How does a small protein grip a surface where greasy side chains, charges and exposed backbone lie side by side? It has to cover the nonpolar parts while giving any polar group it buries a partner in place of water. Our target, a PLAT domain-containing protein from Bacillales, poses this problem to a helical minibinder of 64 residues. Every structure and outcome here is a prediction, with no experiment behind it.

The target sequence: MSKEYSRTYIESVKLELLNRLGLKQVYYKGQAGDDLLYEATGFDRKTQHKFCVRTKTGTIDEFVAGKWMKVRSFEIKSKHQ

The starting binder: SEDEKRAKISDLIYDFAKRAYKRGLYKKISGKEMEDNEFRYRLRQFVFVKGNEKKFLELVKKYA

Structure prediction before any mutation:
């Protein structure tokens, strides 16, 4: 059974994507296992961006040219020190 | 790895874009007015879509 994420957490990840990548709009699309799925639009008005947030490793991947490519995030995972 | 290199360049774009926007350099670099978020997005396109990593690194050195 997949982990249930709070609405606040899902929104914080969305804001991180908006800020780090300079996206125009970001849409939450649900879960794949423990991972969060997002789609986004950019300022070029034609590219649809797809992201998978890997909650276990605290990384963001973007789907580029047929494969998932890592985009680093510094704050997604750290709830425990 | 290729993933790790892309992620490092992605972080460099973010850091450079923030500094360049704060210094008002975005207009000189892009040739037009734009929002902070748009400048970051356009730089990412310049590097990852247009394949201009070399030119981007030159910009970083020039405006360090």
């Amino acid at each position: 059974m997949s982990k249930e994420y709070s609405r606040t957490y899902i929104e914080s990840v969305k804001l991180e994507l908006l800020n780090r990548l300079g996206l125009k709009q970001v849409y939450y699309k649900g879960q794949a296992g423990d991972d969060l799925l997002y789609e986004a639009t950019g300022f070029d008005r034609k590219t649809q961006h797809k992201f998978c947030v890997r909650t276990k490793t605290g990384t963001i991947d973007e789907f580029v040219a047929g494969k998932w490519m890592k985009v680093r995030s510094f704050e997604i995972k750290s709830k425990h020190q | 790895s290729e993933d790790e290199k892309r992620a490092k360049i992605s972080d460099l774009i973010y850091d450079f874009a923030k500094r360049a926007y704060k210094r008002g350099l975005y207009k000189k670099i892009s040739g037009k007015e734009m929002e902070d978020n748009e400048f970051r997005y356009r730089l990412r396109q310049f590097v990852f879509v247009k394949g201009n990593e070399k030119k981007f690194l030159e910009l970083v050195k020039k405006y360090a």

The binder's helix 1 lies against target M69, K70, N19 and R20, while helix 3 covers target L21 to L23, G42 to D44 and H49. Each trial makes replacements in the best binder so far, which we call the reference.

What happens with R6Y in helix 1 and N37R in helix 3? Computed binding goes up, and this becomes the reference. Where R6 rests only on target M69, Y6 also covers K70 and V71 and hydrogen bonds to E62. R37 keeps the asparagine's contacts with target G22 and F43, adding L18 and a hydrogen bond to the L23 backbone. Both replacements extend the interface, so neither can take sole credit.

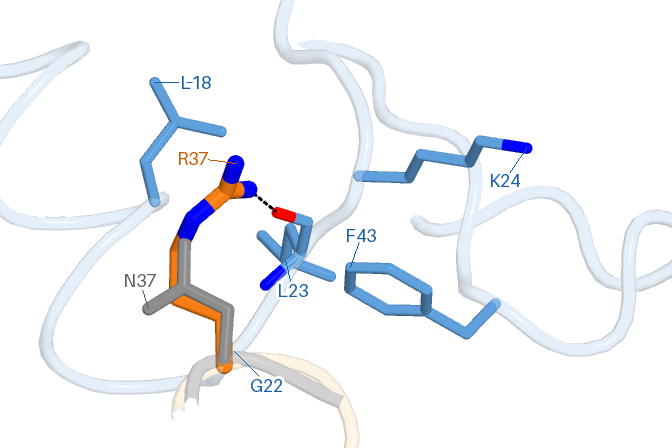
N37R is shown with the old side chain in gray, the new in orange, and target L18, G22, L23, K24 and F43 in blue. Throughout, dashed lines are the polar contacts of just the one model drawn; some don't hold up in repeat predictions, and the text doesn't count them.

How do Y6F and D11A, both in helix 1, fare? The pair is computed to be strongly unfavorable. F6 preserves the ring's packing but has no hydroxyl for target E62. A11 gives up a salt bridge to target R20 and only grazes R72. Either lost polar link could explain the drop.

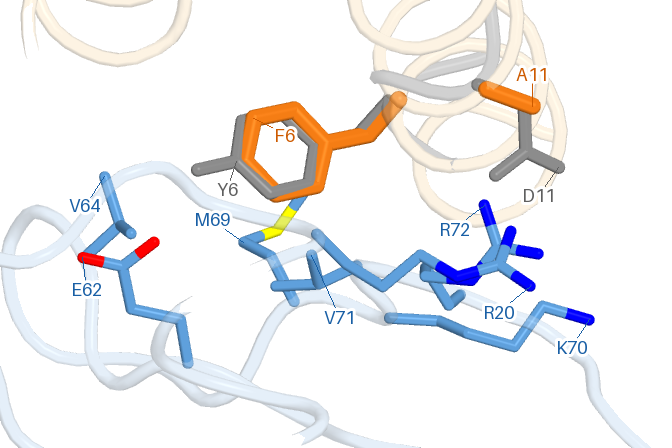
Y6F and D11A appear with target R20, E62, M69, V71 and R72.

What about E38W and R44Q in helix 3? By the model, this design is far less likely to bind, and it docks differently. Position 38 leaves target F43 for V71, S73 and F74. R44 lies against target L21 and pairs with E62, whereas neutral Q44 meets the L21 backbone and G22. With the whole binder displaced, we cannot separate cause from consequence.

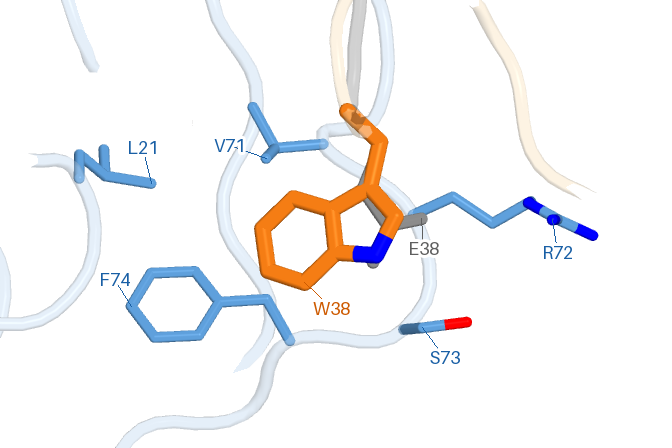
E38W is seen near target V71, S73 and F74, with the old binder laid onto the new pose.

Suppose we make A7V in helix 1 and D35 out of E35, the loop replacement E35D? Computed binding goes down. V7 still touches target K70 but lacks alanine's backbone hydrogen bond to it, and the shorter D35 scarcely reaches target F43, on which E35 rests. Binder Y6 and R44 also lose their links to target E62, perhaps because branched valine nudges the helix out of place.

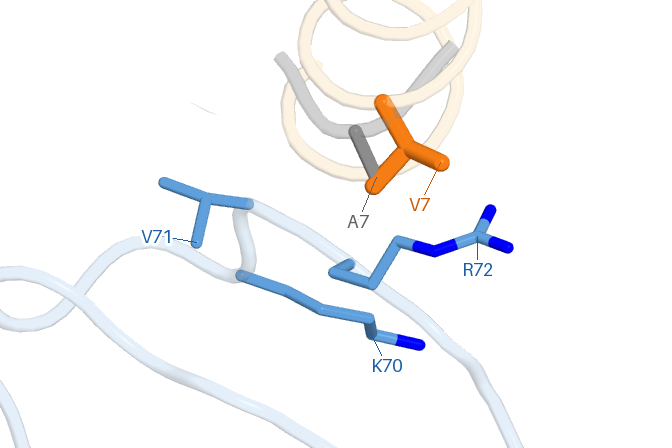
A7V sits beside target K70, V71 and R72.

Where do D3A and Y6H in helix 1 take us? To a design less likely to bind, by the model. D3 contacts target M69 and hydrogen bonds to the K70 backbone, while A3 hardly reaches K70. H6 finds that backbone but surrenders tyrosine's packing and its bond to target E62, which looks like a poor exchange.

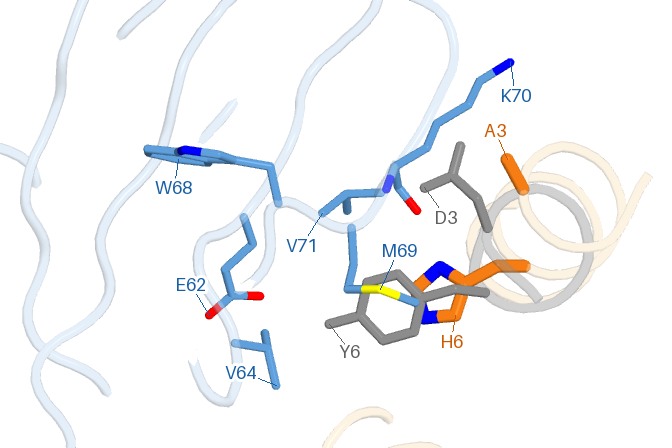
Y6H and D3A are drawn with target E62, M69, K70 and V71.

What follows from E38V and Y41F in helix 3? Computed binding falls steeply, and the model cannot place the binder reliably. In the reference, E38 leans on target F43, and Y41 nestles among target G22, L23, G42 and F43 while hydrogen bonding to D44 and H49. Losing that hydroxyl is a plausible cause, though E38V may contribute.

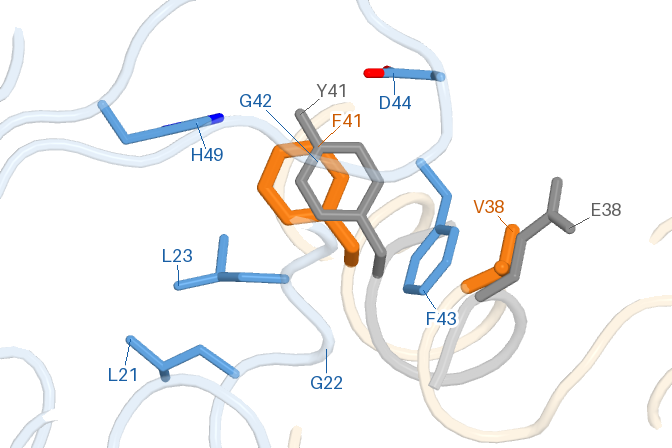
Y41F and E38V are shown with target L23, F43, D44 and H49.

And E35V in the loop with R40S in helix 3? This trial is computed to be unfavorable. Valine maintains the contact with target F43, but serine drops arginine's hydrogen bonds to target N19 and merely brushes G22. The contacts point toward position 40 without isolating it.

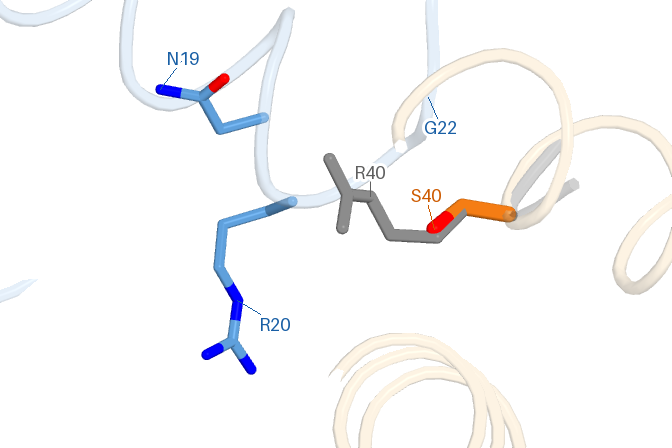
R40S appears beside target N19, R20 and G22.

What do D36L and R40I do in helix 3? They make binding more likely, by the model, and both enter the reference. I40 also forgoes the bonds to target N19, but settles against L21 and G22. Nonpolar packing may thus repay a loss that little serine cannot. Position 36 has no lasting target contact before or after, although leucine could help the helix form.

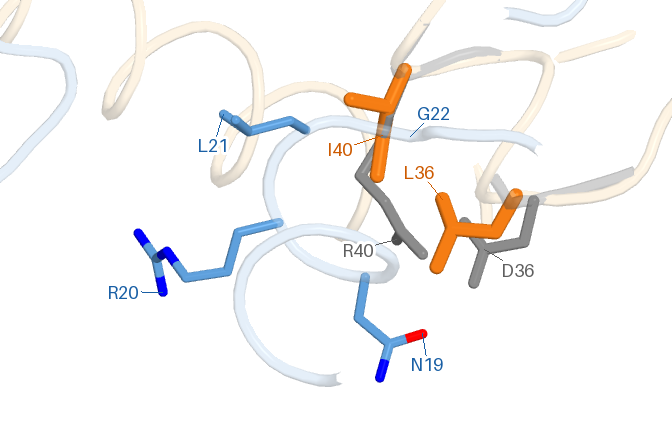
R40I and D36L are drawn with target N19, R20, L21 and G22.

How about K22E, Y26D and L57F, in helices 1, 2 and 4? The combination is computed to be favorable and becomes the reference. None of these positions steadily touches the target in either design, so the contacts do not explain the gain.

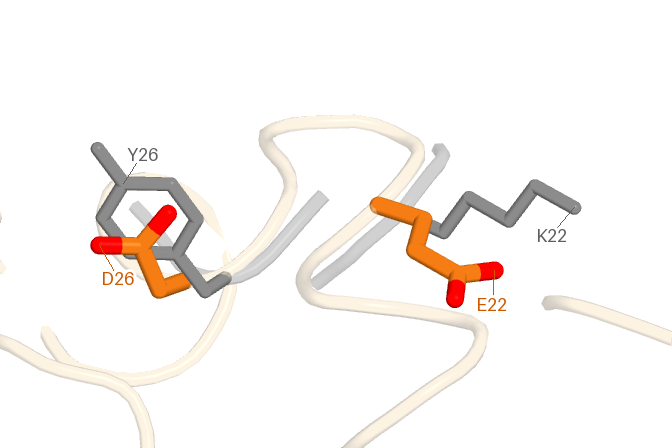
K22E and Y26D are shown, with no target residue near enough to draw.

What if Y6L in helix 1 accompanies Y41Q and R42W in helix 3? Computed binding drops sharply, leaving no trustworthy arrangement to inspect. Both tyrosines' rings and hydroxyls are gone, along with an arginine that lies on target F43 and hydrogen bonds to its backbone. We cannot divide the blame among the three.

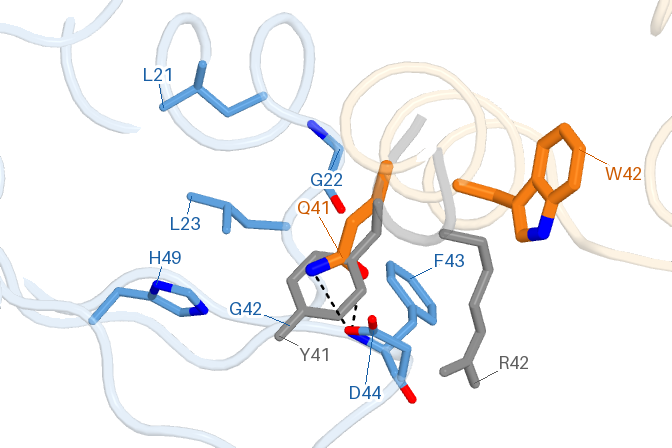
Y41Q and R42W appear with target G42, F43, D44 and H49.

Which way do Y14E in helix 1 and R44W in helix 3 move things? They are computed to be very unfavorable. Y14 rests against target R20, and E14 adds salt bridges to R20 and R72, but binder D11 loses its own bridge to R20. W44 abandons target L21 and E62 for H49. New charge pairs have to be weighed against those that disappear.

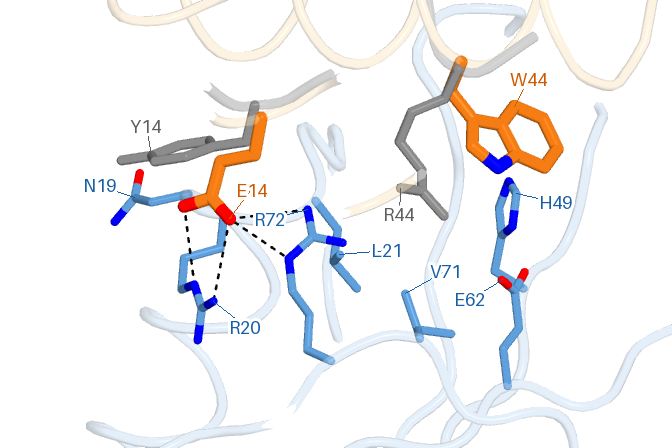
Y14E and R44W are seen among target R20, L21, H49, E62 and R72.

What comes of D3F in helix 1 with Y41F in helix 3? Binding is much less likely, by the model, and the binder's placement is uncertain. D3 touches target K70 in the reference, so its loss may matter. Still, Y41F now fares badly with two different partners, strengthening the inference that the hydroxyl's bonds at target D44 and H49 are important.

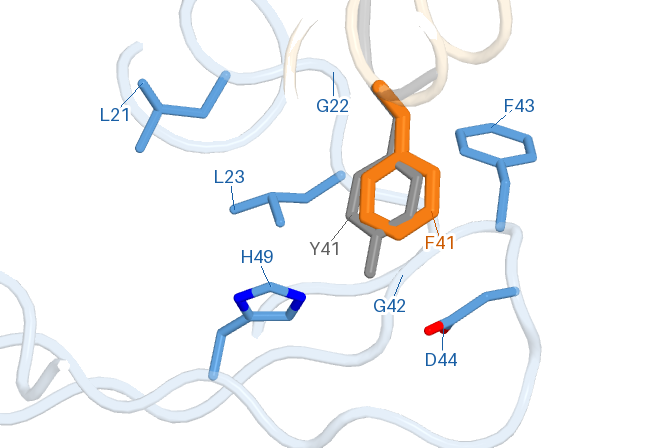
Y41F is shown near target F43, D44 and H49, with the variant laid onto the earlier design's pose.

How does the design respond to A7L and Y14Q in helix 1, plus I40M in helix 3? Computed binding goes far down. L7 extends to target R72 but loses the backbone bond to K70; Q14 stays on target R20 and bonds to R72; M40 keeps target G22 but releases L21. Binder Y6 and D11 also lose their polar links to target E62 and R20, respectively. As with valine, bulk at position 7 may unseat helix 1.

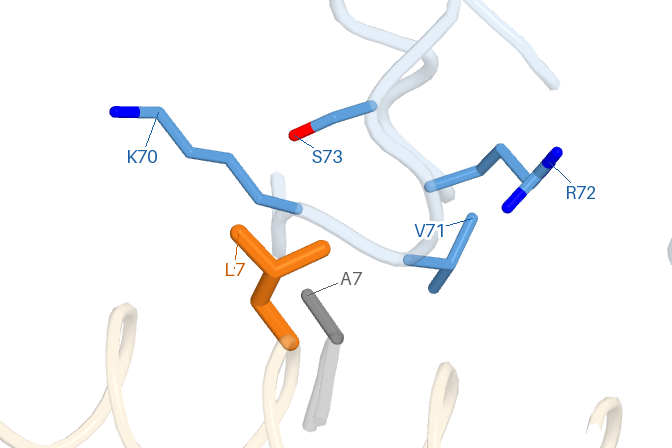
A7L lies alongside target K70, V71, R72 and S73.

What would you expect from Y41R and Q45E in helix 3? The pair is computed to be highly unfavorable, and no dependable complex emerges. Arginine may fit the tyrosine's niche poorly, while glutamate would put a negative charge beside target D44, to which Q45 hydrogen bonds.

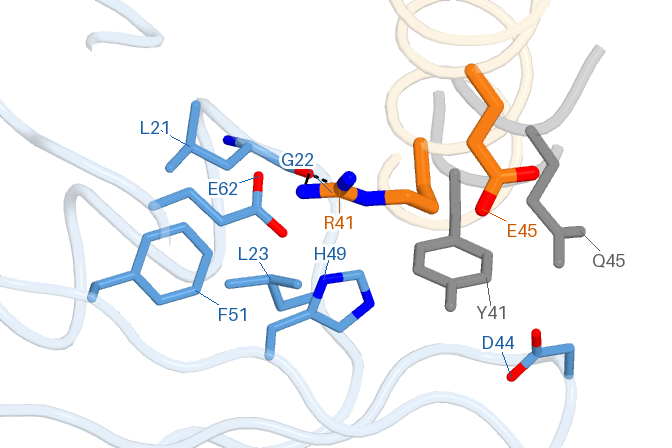
Y41R and Q45E are drawn with target L23, D44, H49 and F51.

And if D3F in helix 1 comes with Y41P in helix 3? Computed binding plunges, with no convincing docking. Proline offers neither the aromatic surface nor the hydroxyl that Y41 presents to target D44 and H49, and it tends to disrupt helices. The share due to replacing D3, beside target K70, remains unknown.

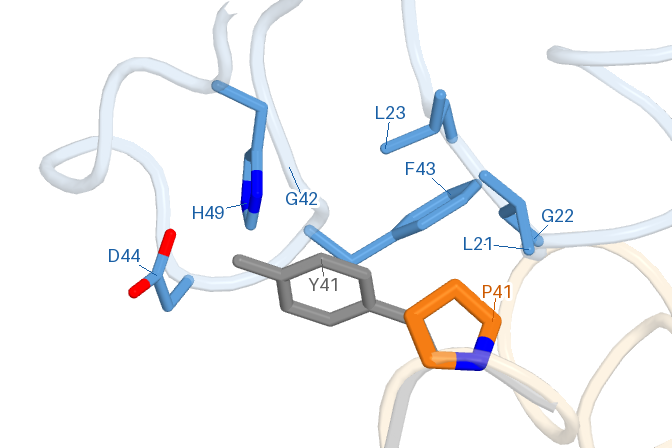
Y41P appears near target F43, D44 and H49, with the variant superposed on the earlier design's pose.

What is the effect of E4D in helix 1 and R44H in helix 3? The model finds this design far less likely to bind. D4 retains the salt bridge to target K70, whereas H44 loses the one to target E62 and nearly parts from L21. Histidine, shorter than arginine and mostly neutral, is the likelier cause.

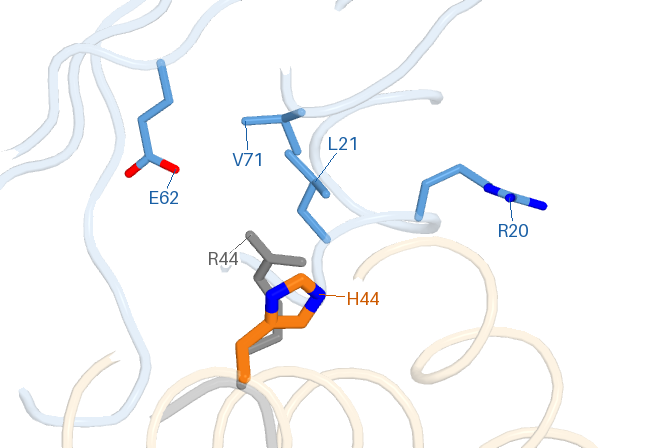
R44H is shown with target R20, L21, E62 and V71.

The best design overall is therefore the reference from the ninth trial, carrying R6Y, K22E, Y26D, D36L, N37R, R40I and L57F. Its interface is confidently predicted, and by the model it is far more likely to bind than the starting binder.

Its sequence: SEDEKYAKISDLIYDFAKRAYERGLDKKISGKEMELREFIYRLRQFVFVKGNEKKFFELVKKYA

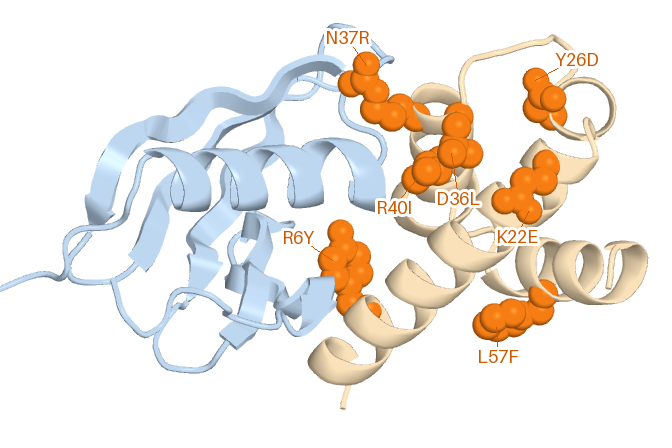
The whole final complex has the target in pale blue and the binder in pale orange, with side chains that differ from the start as orange spheres.

So what does this target want? Because replacements come in groups, the lessons for single positions are inferences. The predictions favor two binder tyrosines that both pack and hydrogen bond: Y41 at target D44 and H49, and Y6 across target V64, M69 and V71 with its hydroxyl at E62. They favor long arginines in helix 3, with R37 reaching the backbone of target L23 and K24, and R44 spanning target L21 and E62. Around these, they prefer a small alanine at binder position 7 against target K70, an acid at 11 facing target R20 and R72, and a nonpolar isoleucine at 40 over target L21 and G22. They argue against stripping either tyrosine of its hydroxyl, enlarging position 7, or removing the charge at 11 or 44.